The target is a phasin domain-containing protein from Hyphomicrobiales.

Target sequence: MPTDITADLASIANQIIAQATTIGGETWSKIQKSAPLYIRGFSQNLLDIAAGVLANEITKADAKLYLLNARLLLVQGIANTAQIMLVQVQKFIDSVLNIVKGAINTSLKVAIL

Starting nanobody, numbered sequentially along its chain: QVQLQESGGGLVQAGGSLRLSCAASGRTEGLLVSGWFRQAPGKEREFVAAVGTRDGSTYNADSVKGRFTISRDNAKNTVSLQMNSLKPEDTAVYYCAAVFRIGGRYRFEIYWGQGTQVTVSS

Computed backbone of the complex, before any changes:
Amino acid sequence: MPTDITADLASIANQIIAQATTIGGETWSKIQKSAPLYIRGFSQNLLDIAAGVLANEITKADAKLYLLNARLLLVQGIANTAQIMLVQVQKFIDSVLNIVKGAINTSLKVAIL
Amino acid sequence: QVQLQESGGGLVQAGGSLRLSCAASGRTEGLLVSGWFRQAPGKEREFVAAVGTRDGSTYNADSVKGRFTISRDNAKNTVSLQMNSLKPEDTAVYYCAAVFRIGGRYRFEIYWGQGTQVTVSS
Repeated sequence: MPTDITADLASIANQIIAQATTIGGETWSKIQKSAPLYIRGFSQNLLDIAAGVLANEITKADAKLYLLNARLLLVQGIANTAQIMLVQVQKFIDSVLNIVKGAINTSLKVAIL
Repeated sequence: QVQLQESGGGLVQAGGSLRLSCAASGRTEGLLVSGWFRQAPGKEREFVAAVGTRDGSTYNADSVKGRFTISRDNAKNTVSLQMNSLKPEDTAVYYCAAVFRIGGRYRFEIYWGQGTQVTVSS
């Protein structure tokens, strides 16, 4: 269902954005205008990876590699657009994802994070 | 089509070092991530390390942080894993992996090497 896919995307993206907002700080103030676009893209990648695992179309090892690629694209996109150091964004995004990974995995119905 | 070939495996005593290499042949355009996984007998394949081709960002599993270093030589189209301070629990078949951008639902495709054995004796 198209609306179900859209609702799942919004749910995952909003959880990440909400936690990023809660952490806040200098990094978030610098990236908050641009980050939501990349976070939505990352959330779509998570949904695609989870669907592939649940349908037995990709292995757990495949999913791990796809996840690393998706996270790399997320961090690179934000850092380039906001014109800040890639390592600064990477550390911030890792902090956010580590906090929300349980909730995100529940939303995905599979533990990939 | 891309083919990945690992080399550099072997037998080493605990505390020793090995350097694994992975050569890619065929098309390399669209390569996004190169990495290493390992699998011990009776266990699931587990992540070891990866590097992004555009920005050189590296990622390491916690079990190998400080001991293993991944690097990529774009001119030679190779990715290497320097393994120091090896432990018997590092014994496994090590697989090279690469992610390429393609079309379709997932937009990416993964290629795997055949693996190279690393055995660490106590």

All structures and binding effects described here are computed predictions, with nothing measured.

## Step 1: positions 106 and 108

Can I order Y to M at position 106 with F to L at 108 without worrying about losing binding? No, predicted binding drops. In the binder's CDR3 loop, Y106 grazes target D48, while F108 packs on target Y66 and L73 and makes a backbone hydrogen bond to Y66. With both rings gone, the binder has no reliable placement, and neither swap can be blamed alone.

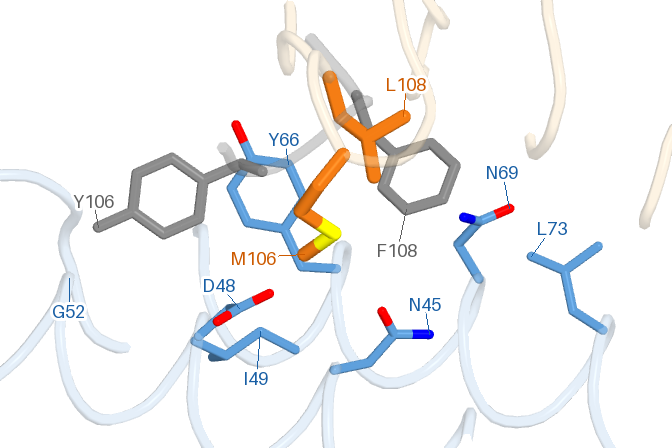
Y to M at 106 and F to L at 108 near target D48, Y66 and L73, with old side chains gray, new ones orange and target residues blue. In every panel, a dashed line is a polar contact in that particular model; only those that persist from model to model count as bonds in the text.

## Step 2: position 109

Does E to H at position 109 impair binding? Yes, modelled binding is weaker, and the complex becomes uncertain. The original glutamate in CDR3 only brushes target Y66, so its contacts don't explain the loss.

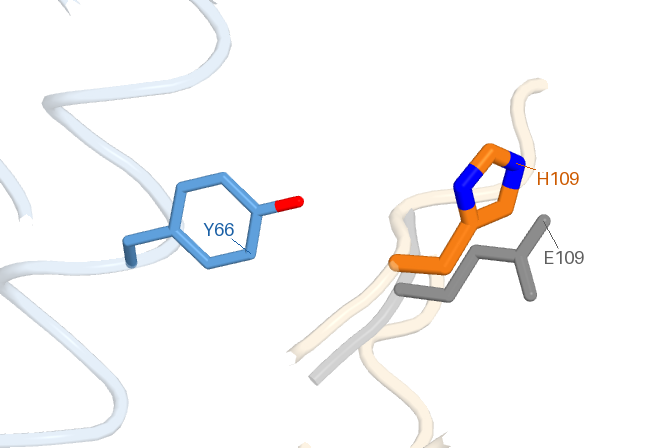
E to H at 109 beside target Y66.

## Step 3: position 110

True or false: I to M at position 110 strengthens binding. False; predicted binding is essentially unchanged. Isoleucine in CDR3 rests against target D62, L65 and Y66. Methionine, also hydrophobic, keeps L65 and Y66 and adds a backbone hydrogen bond to Y66. Binder R45 gains a salt bridge to target D62, but other packing slips away, and the changes seem to cancel. The starting design stays.

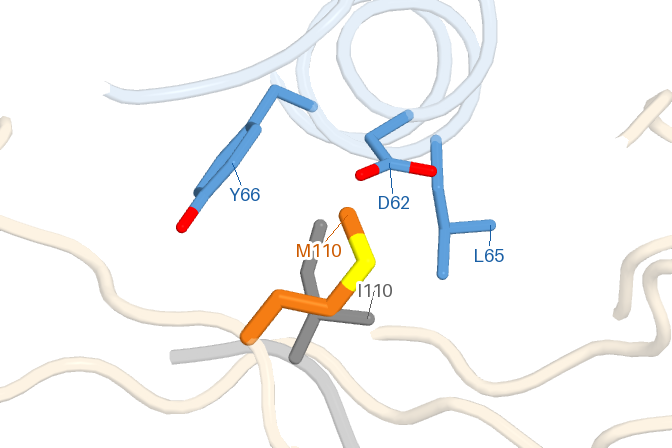
I to M at 110 among target D62, L65 and Y66.

## Step 4: positions 29, 53 and 99

Is it safe to order E to F at position 29, T to W at 53 and V to I at 99 together? Yes, binding is predicted to improve. Positions 29 in CDR1 and 53 in CDR2 have no lasting target contact before or after. In CDR3, valine at 99 packs on target L65 and N69, whereas isoleucine meets Y66 and N69. The longer side chain may suit the tyrosine ring, though the gain belongs to the trio. This becomes the best design so far.

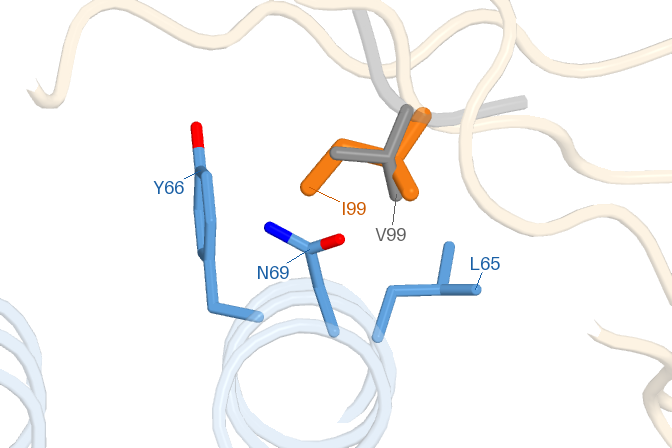
V to I at 99 with target L65, Y66 and N69.

## Step 5: position 106

Does Y to F at position 106 hurt binding? Yes, predicted binding falls. Tyrosine here skims target N45, and phenylalanine skims G41 and N45. The swap removes only a hydroxyl, suggesting that this polar tip matters, although such faint contacts don't show why.

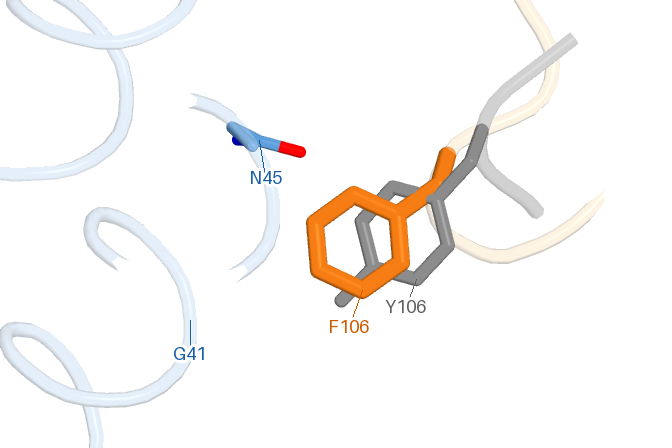
Y to F at 106 near target G41 and N45.

## Step 6: positions 32, 55 and 59

True or false: L to D at position 32, D to S at 55 and Y to K at 59 together strengthen binding. False; computed binding gets weaker. In CDR1, aspartate gives up leucine's packing on target N69. In CDR2, serine loses aspartate's hydrogen bond to target Q76 and most of its contact with L86. Lysine at 59 still lies on target L68 but brings a positive charge near target R71, which probably repels it. Any of these could contribute.

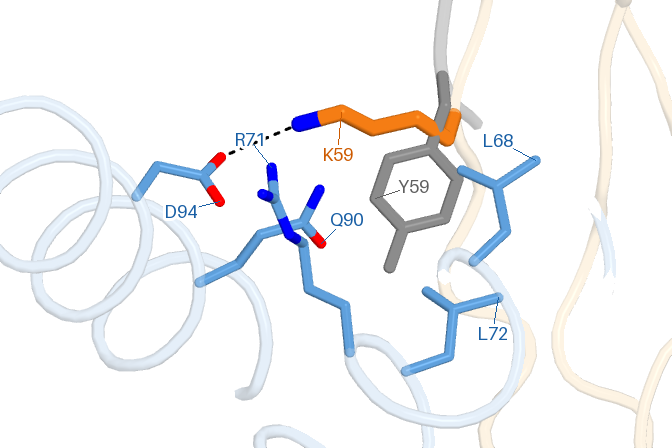
Y to K at 59 near target L68, R71 and L72.

## Step 7: positions 32 and 33

Can I order L to I at position 32 with V to N at 33 and expect to keep binding? No, predicted binding drops sharply. Both original CDR1 residues lean on target N69, and the variant finds no dependable pose. Polar asparagine may be a poor substitute for valine's hydrophobic surface, but isoleucine's different branching could matter too.

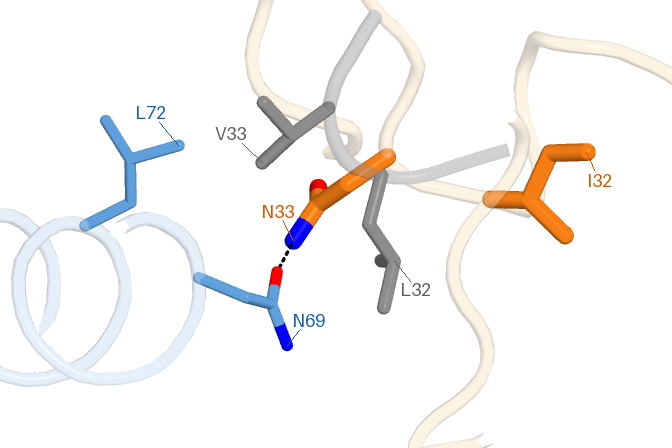
L to I at 32 and V to N at 33 beside target N69 and L72.

## Step 8: position 108

Does F to G at position 108 impair binding? No, it greatly improves predicted binding. Phenylalanine packs on target Y66, which glycine hardly reaches. Elsewhere, though, binder V33 and I99 gain packing on target L65, and binder R105 meets target D48, while binder W112 leaves L65. Glycine's small size and flexible backbone may let CDR3 settle more comfortably. This is now the best design so far.

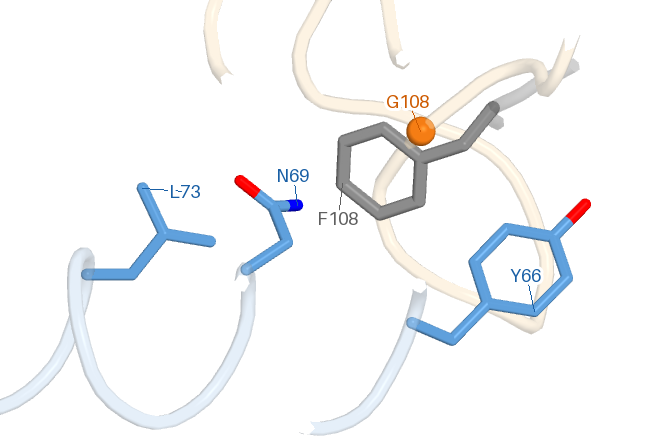
F to G at 108 with target Y66, N69 and L73.

## Step 9: positions 57 and 108

True or false: S to H at position 57 with G to V at 108 strengthens binding. False; the prediction is weaker binding. Both add local contact: histidine in CDR2 hydrogen bonds to target Q90, which serine only grazes, and valine packs on target Y66. Yet binder V33 and I99 lose target L65 as other residues move onto it. Valine may undo the fit that glycine allows, though this pair can't establish that.

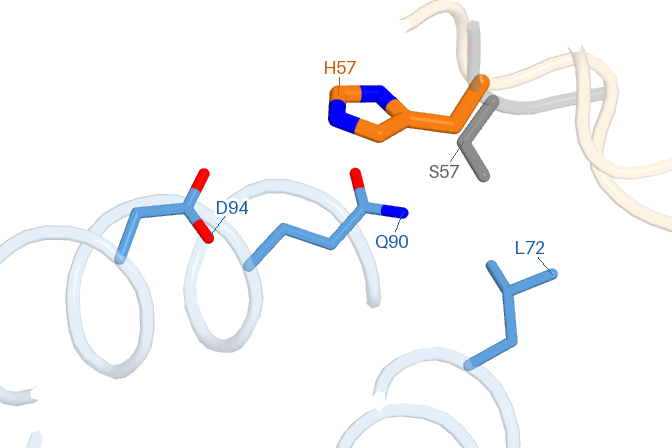
S to H at 57 near target L72, Q90 and D94.

## Step 10: position 32

Can I order L to G at position 32 without risking binding? Yes, predicted binding holds about steady. Leucine's packing on target N69 fades to a light touch, while binder F37, R45 and W112 pick up contacts with target D62 and some others lapse. The leucine looks dispensable, but with no clear gain it stays.

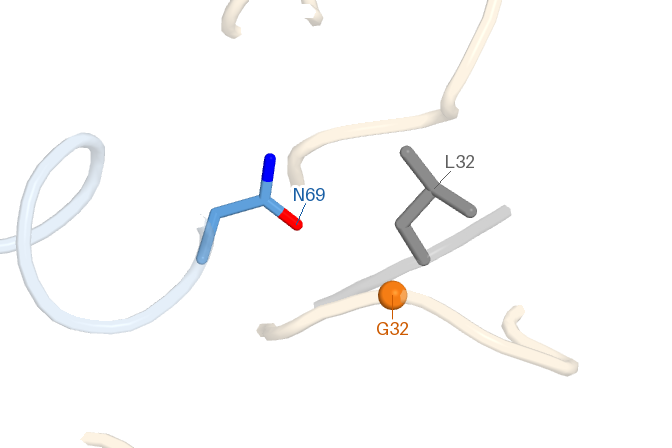
L to G at 32 beside target N69.

## Step 11: position 108

Does G to I at position 108 impair binding? Yes, modelled binding suffers badly. Glycine sits lightly by target Y66, and with isoleucine no convincing complex forms. Size alone is an unlikely cause, since phenylalanine can be accommodated. Isoleucine, like valine, branches right beside the backbone and may restrict a bend the loop needs.

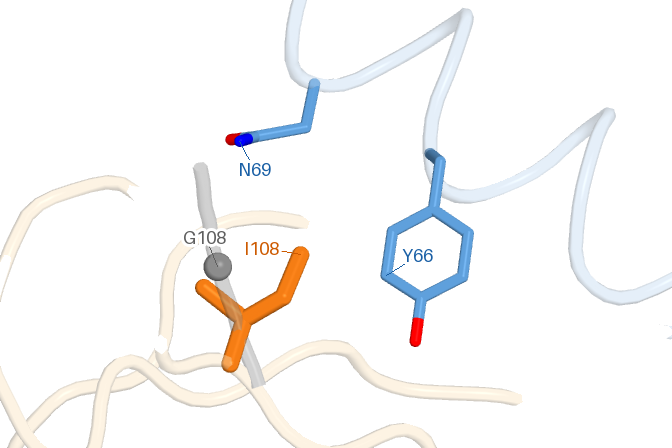
G to I at 108 near target Y66 and N69.

## Step 12: position 59

True or false: Y to H at position 59 strengthens binding. False; expected binding is much the same. In the best design so far, this tyrosine packs on target L68 and L72 and hydrogen bonds to Q90. Histidine keeps only L68, suggesting that a ring against this leucine is enough. Tyrosine is retained.

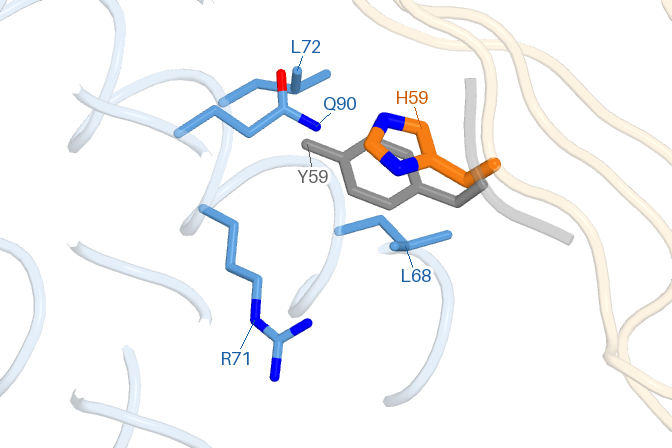
Y to H at 59 with target L68, R71, L72 and Q90.

## Step 13: position 33

Is V to M at position 33 safe to order? Yes, predicted binding stays about level. Valine touches target L65, N69 and L72, and methionine trades L65 for L68. Binder F37 also lets go of L65. This leucine-rich surface seems to accept either hydrophobic side chain, and valine remains.

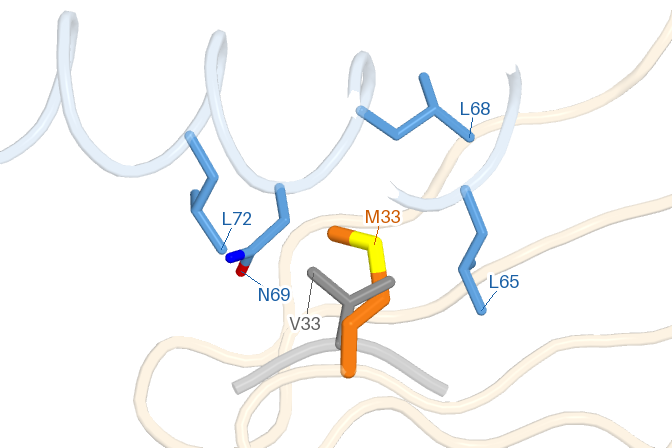
V to M at 33 among target L65, L68, N69 and L72.

## Step 14: positions 98 and 109

Does A to M at position 98 with E to H at 109 impair binding? No, predicted binding improves. At 98 in CDR3, alanine and methionine both just brush target L65. At 109, histidine lightly touches target Y66, where glutamate has no stable contact. These contacts explain little. The same histidine fares worse in step 2, so its effect may depend on M98 or the swaps adopted since. The pair joins the best design so far.

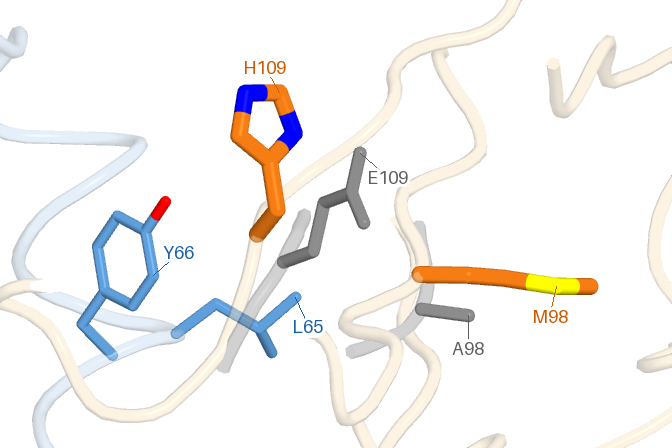
A to M at 98 and E to H at 109 near target L65 and Y66.

## Step 15: positions 33, 98 and 110

True or false: V to T at position 33, M to A at 98 and I to E at 110 together strengthen binding. False; computed binding is far weaker, with no trustworthy pose. Threonine adds a hydroxyl where valine meets target L65 and L72, alanine removes methionine's bulk, and glutamate puts a charge where isoleucine packs on target D62, L65 and Y66. This step can't separate their effects.

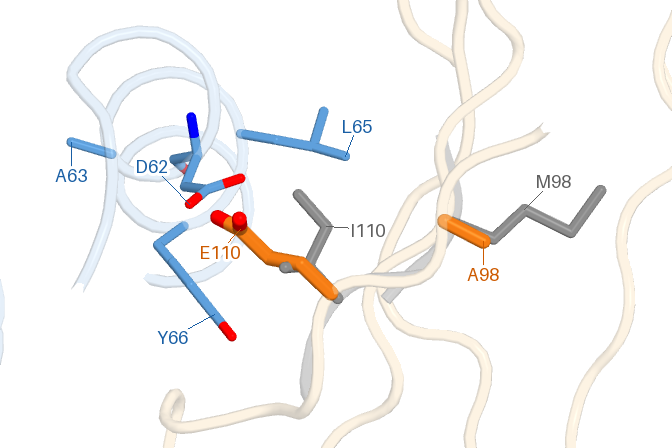
I to E at 110 and M to A at 98, laid onto the earlier design's pose, near target D62, L65 and Y66.

## Step 16: position 109

Can I order H to Y at position 109 without losing binding? No, binding is expected to drop. Both rings make only glancing contact with target Y66. The larger one gains no packing, and the contacts leave the decline unexplained.

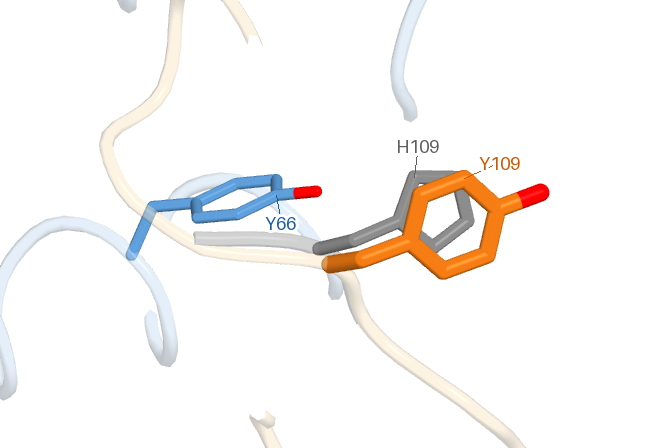
H to Y at 109 beside target Y66.

## Step 17: position 110

Does I to E at position 110 impair binding by itself? Yes, predicted binding falls steeply, and the binder has no settled placement. Glutamate would bury a negative charge against target L65 and Y66, next to the already negative D62. That likely explains why methionine is tolerated here and glutamate is not, and this swap could alone account for step 15.

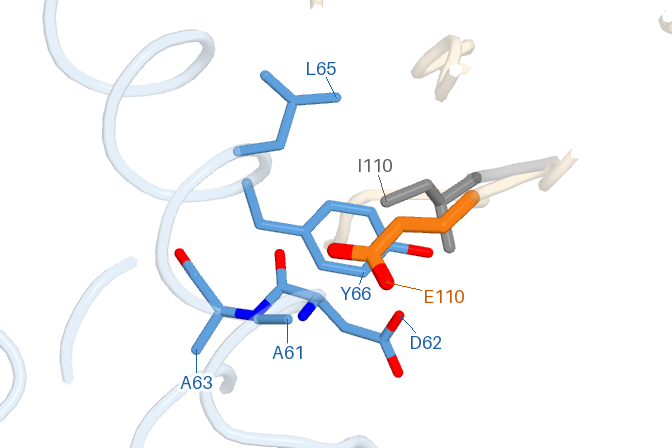
I to E at 110, laid onto the earlier design's pose, near target D62, L65 and Y66.

## What this target wants

The best design overall comes from step 14, with a confidently modelled interface and far better predicted binding than the start. It carries E to F at 29, T to W at 53, A to M at 98, V to I at 99, F to G at 108 and E to H at 109.

Final sequence: QVQLQESGGGLVQAGGSLRLSCAASGRTFGLLVSGWFRQAPGKEREFVAAVGWRDGSTYNADSVKGRFTISRDNAKNTVSLQMNSLKPEDTAVYYCAMIFRIGGRYRGHIYWGQGTQVTVSS

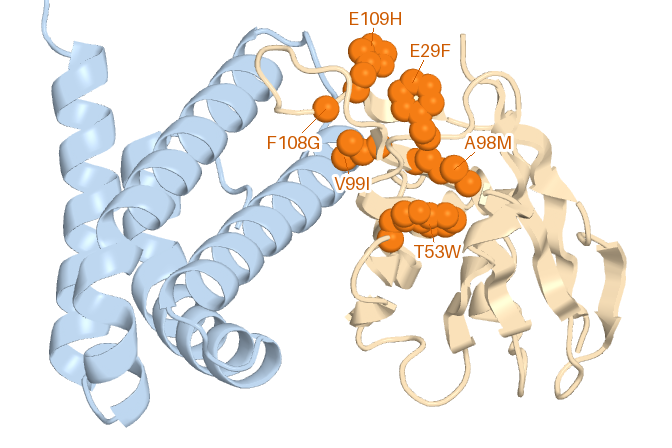
The final complex, with the target pale blue, the binder pale orange and side chains that differ from the start as orange spheres.

The predictions favor hydrophobic cover for the target helix running from A61 to L72. Binder V33, I99 and I110 gather around target L65, Y66 and N69, with methionine an acceptable alternative at 33 or 110. The binder's framework residues F37, F47 and W112 cover target A61, K64, L65 and L68, and W112 hydrogen bonds to target D62. A ring at binder position 59 suits target L68.

In CDR3, they favor glycine at 108, M98 together with H109, and tyrosine at 106. In the final model that tyrosine packs on target D48, I49, G52, I58 and Y66 and hydrogen bonds to target E57, which also forms a salt bridge with binder R105.

The clearest swaps to avoid are glutamate at 110 and isoleucine at 108, followed by phenylalanine at 106 and tyrosine at 109. Polar residues at 33 and a positive charge at 59 also look unfavorable, though they appear only in combination with other swaps.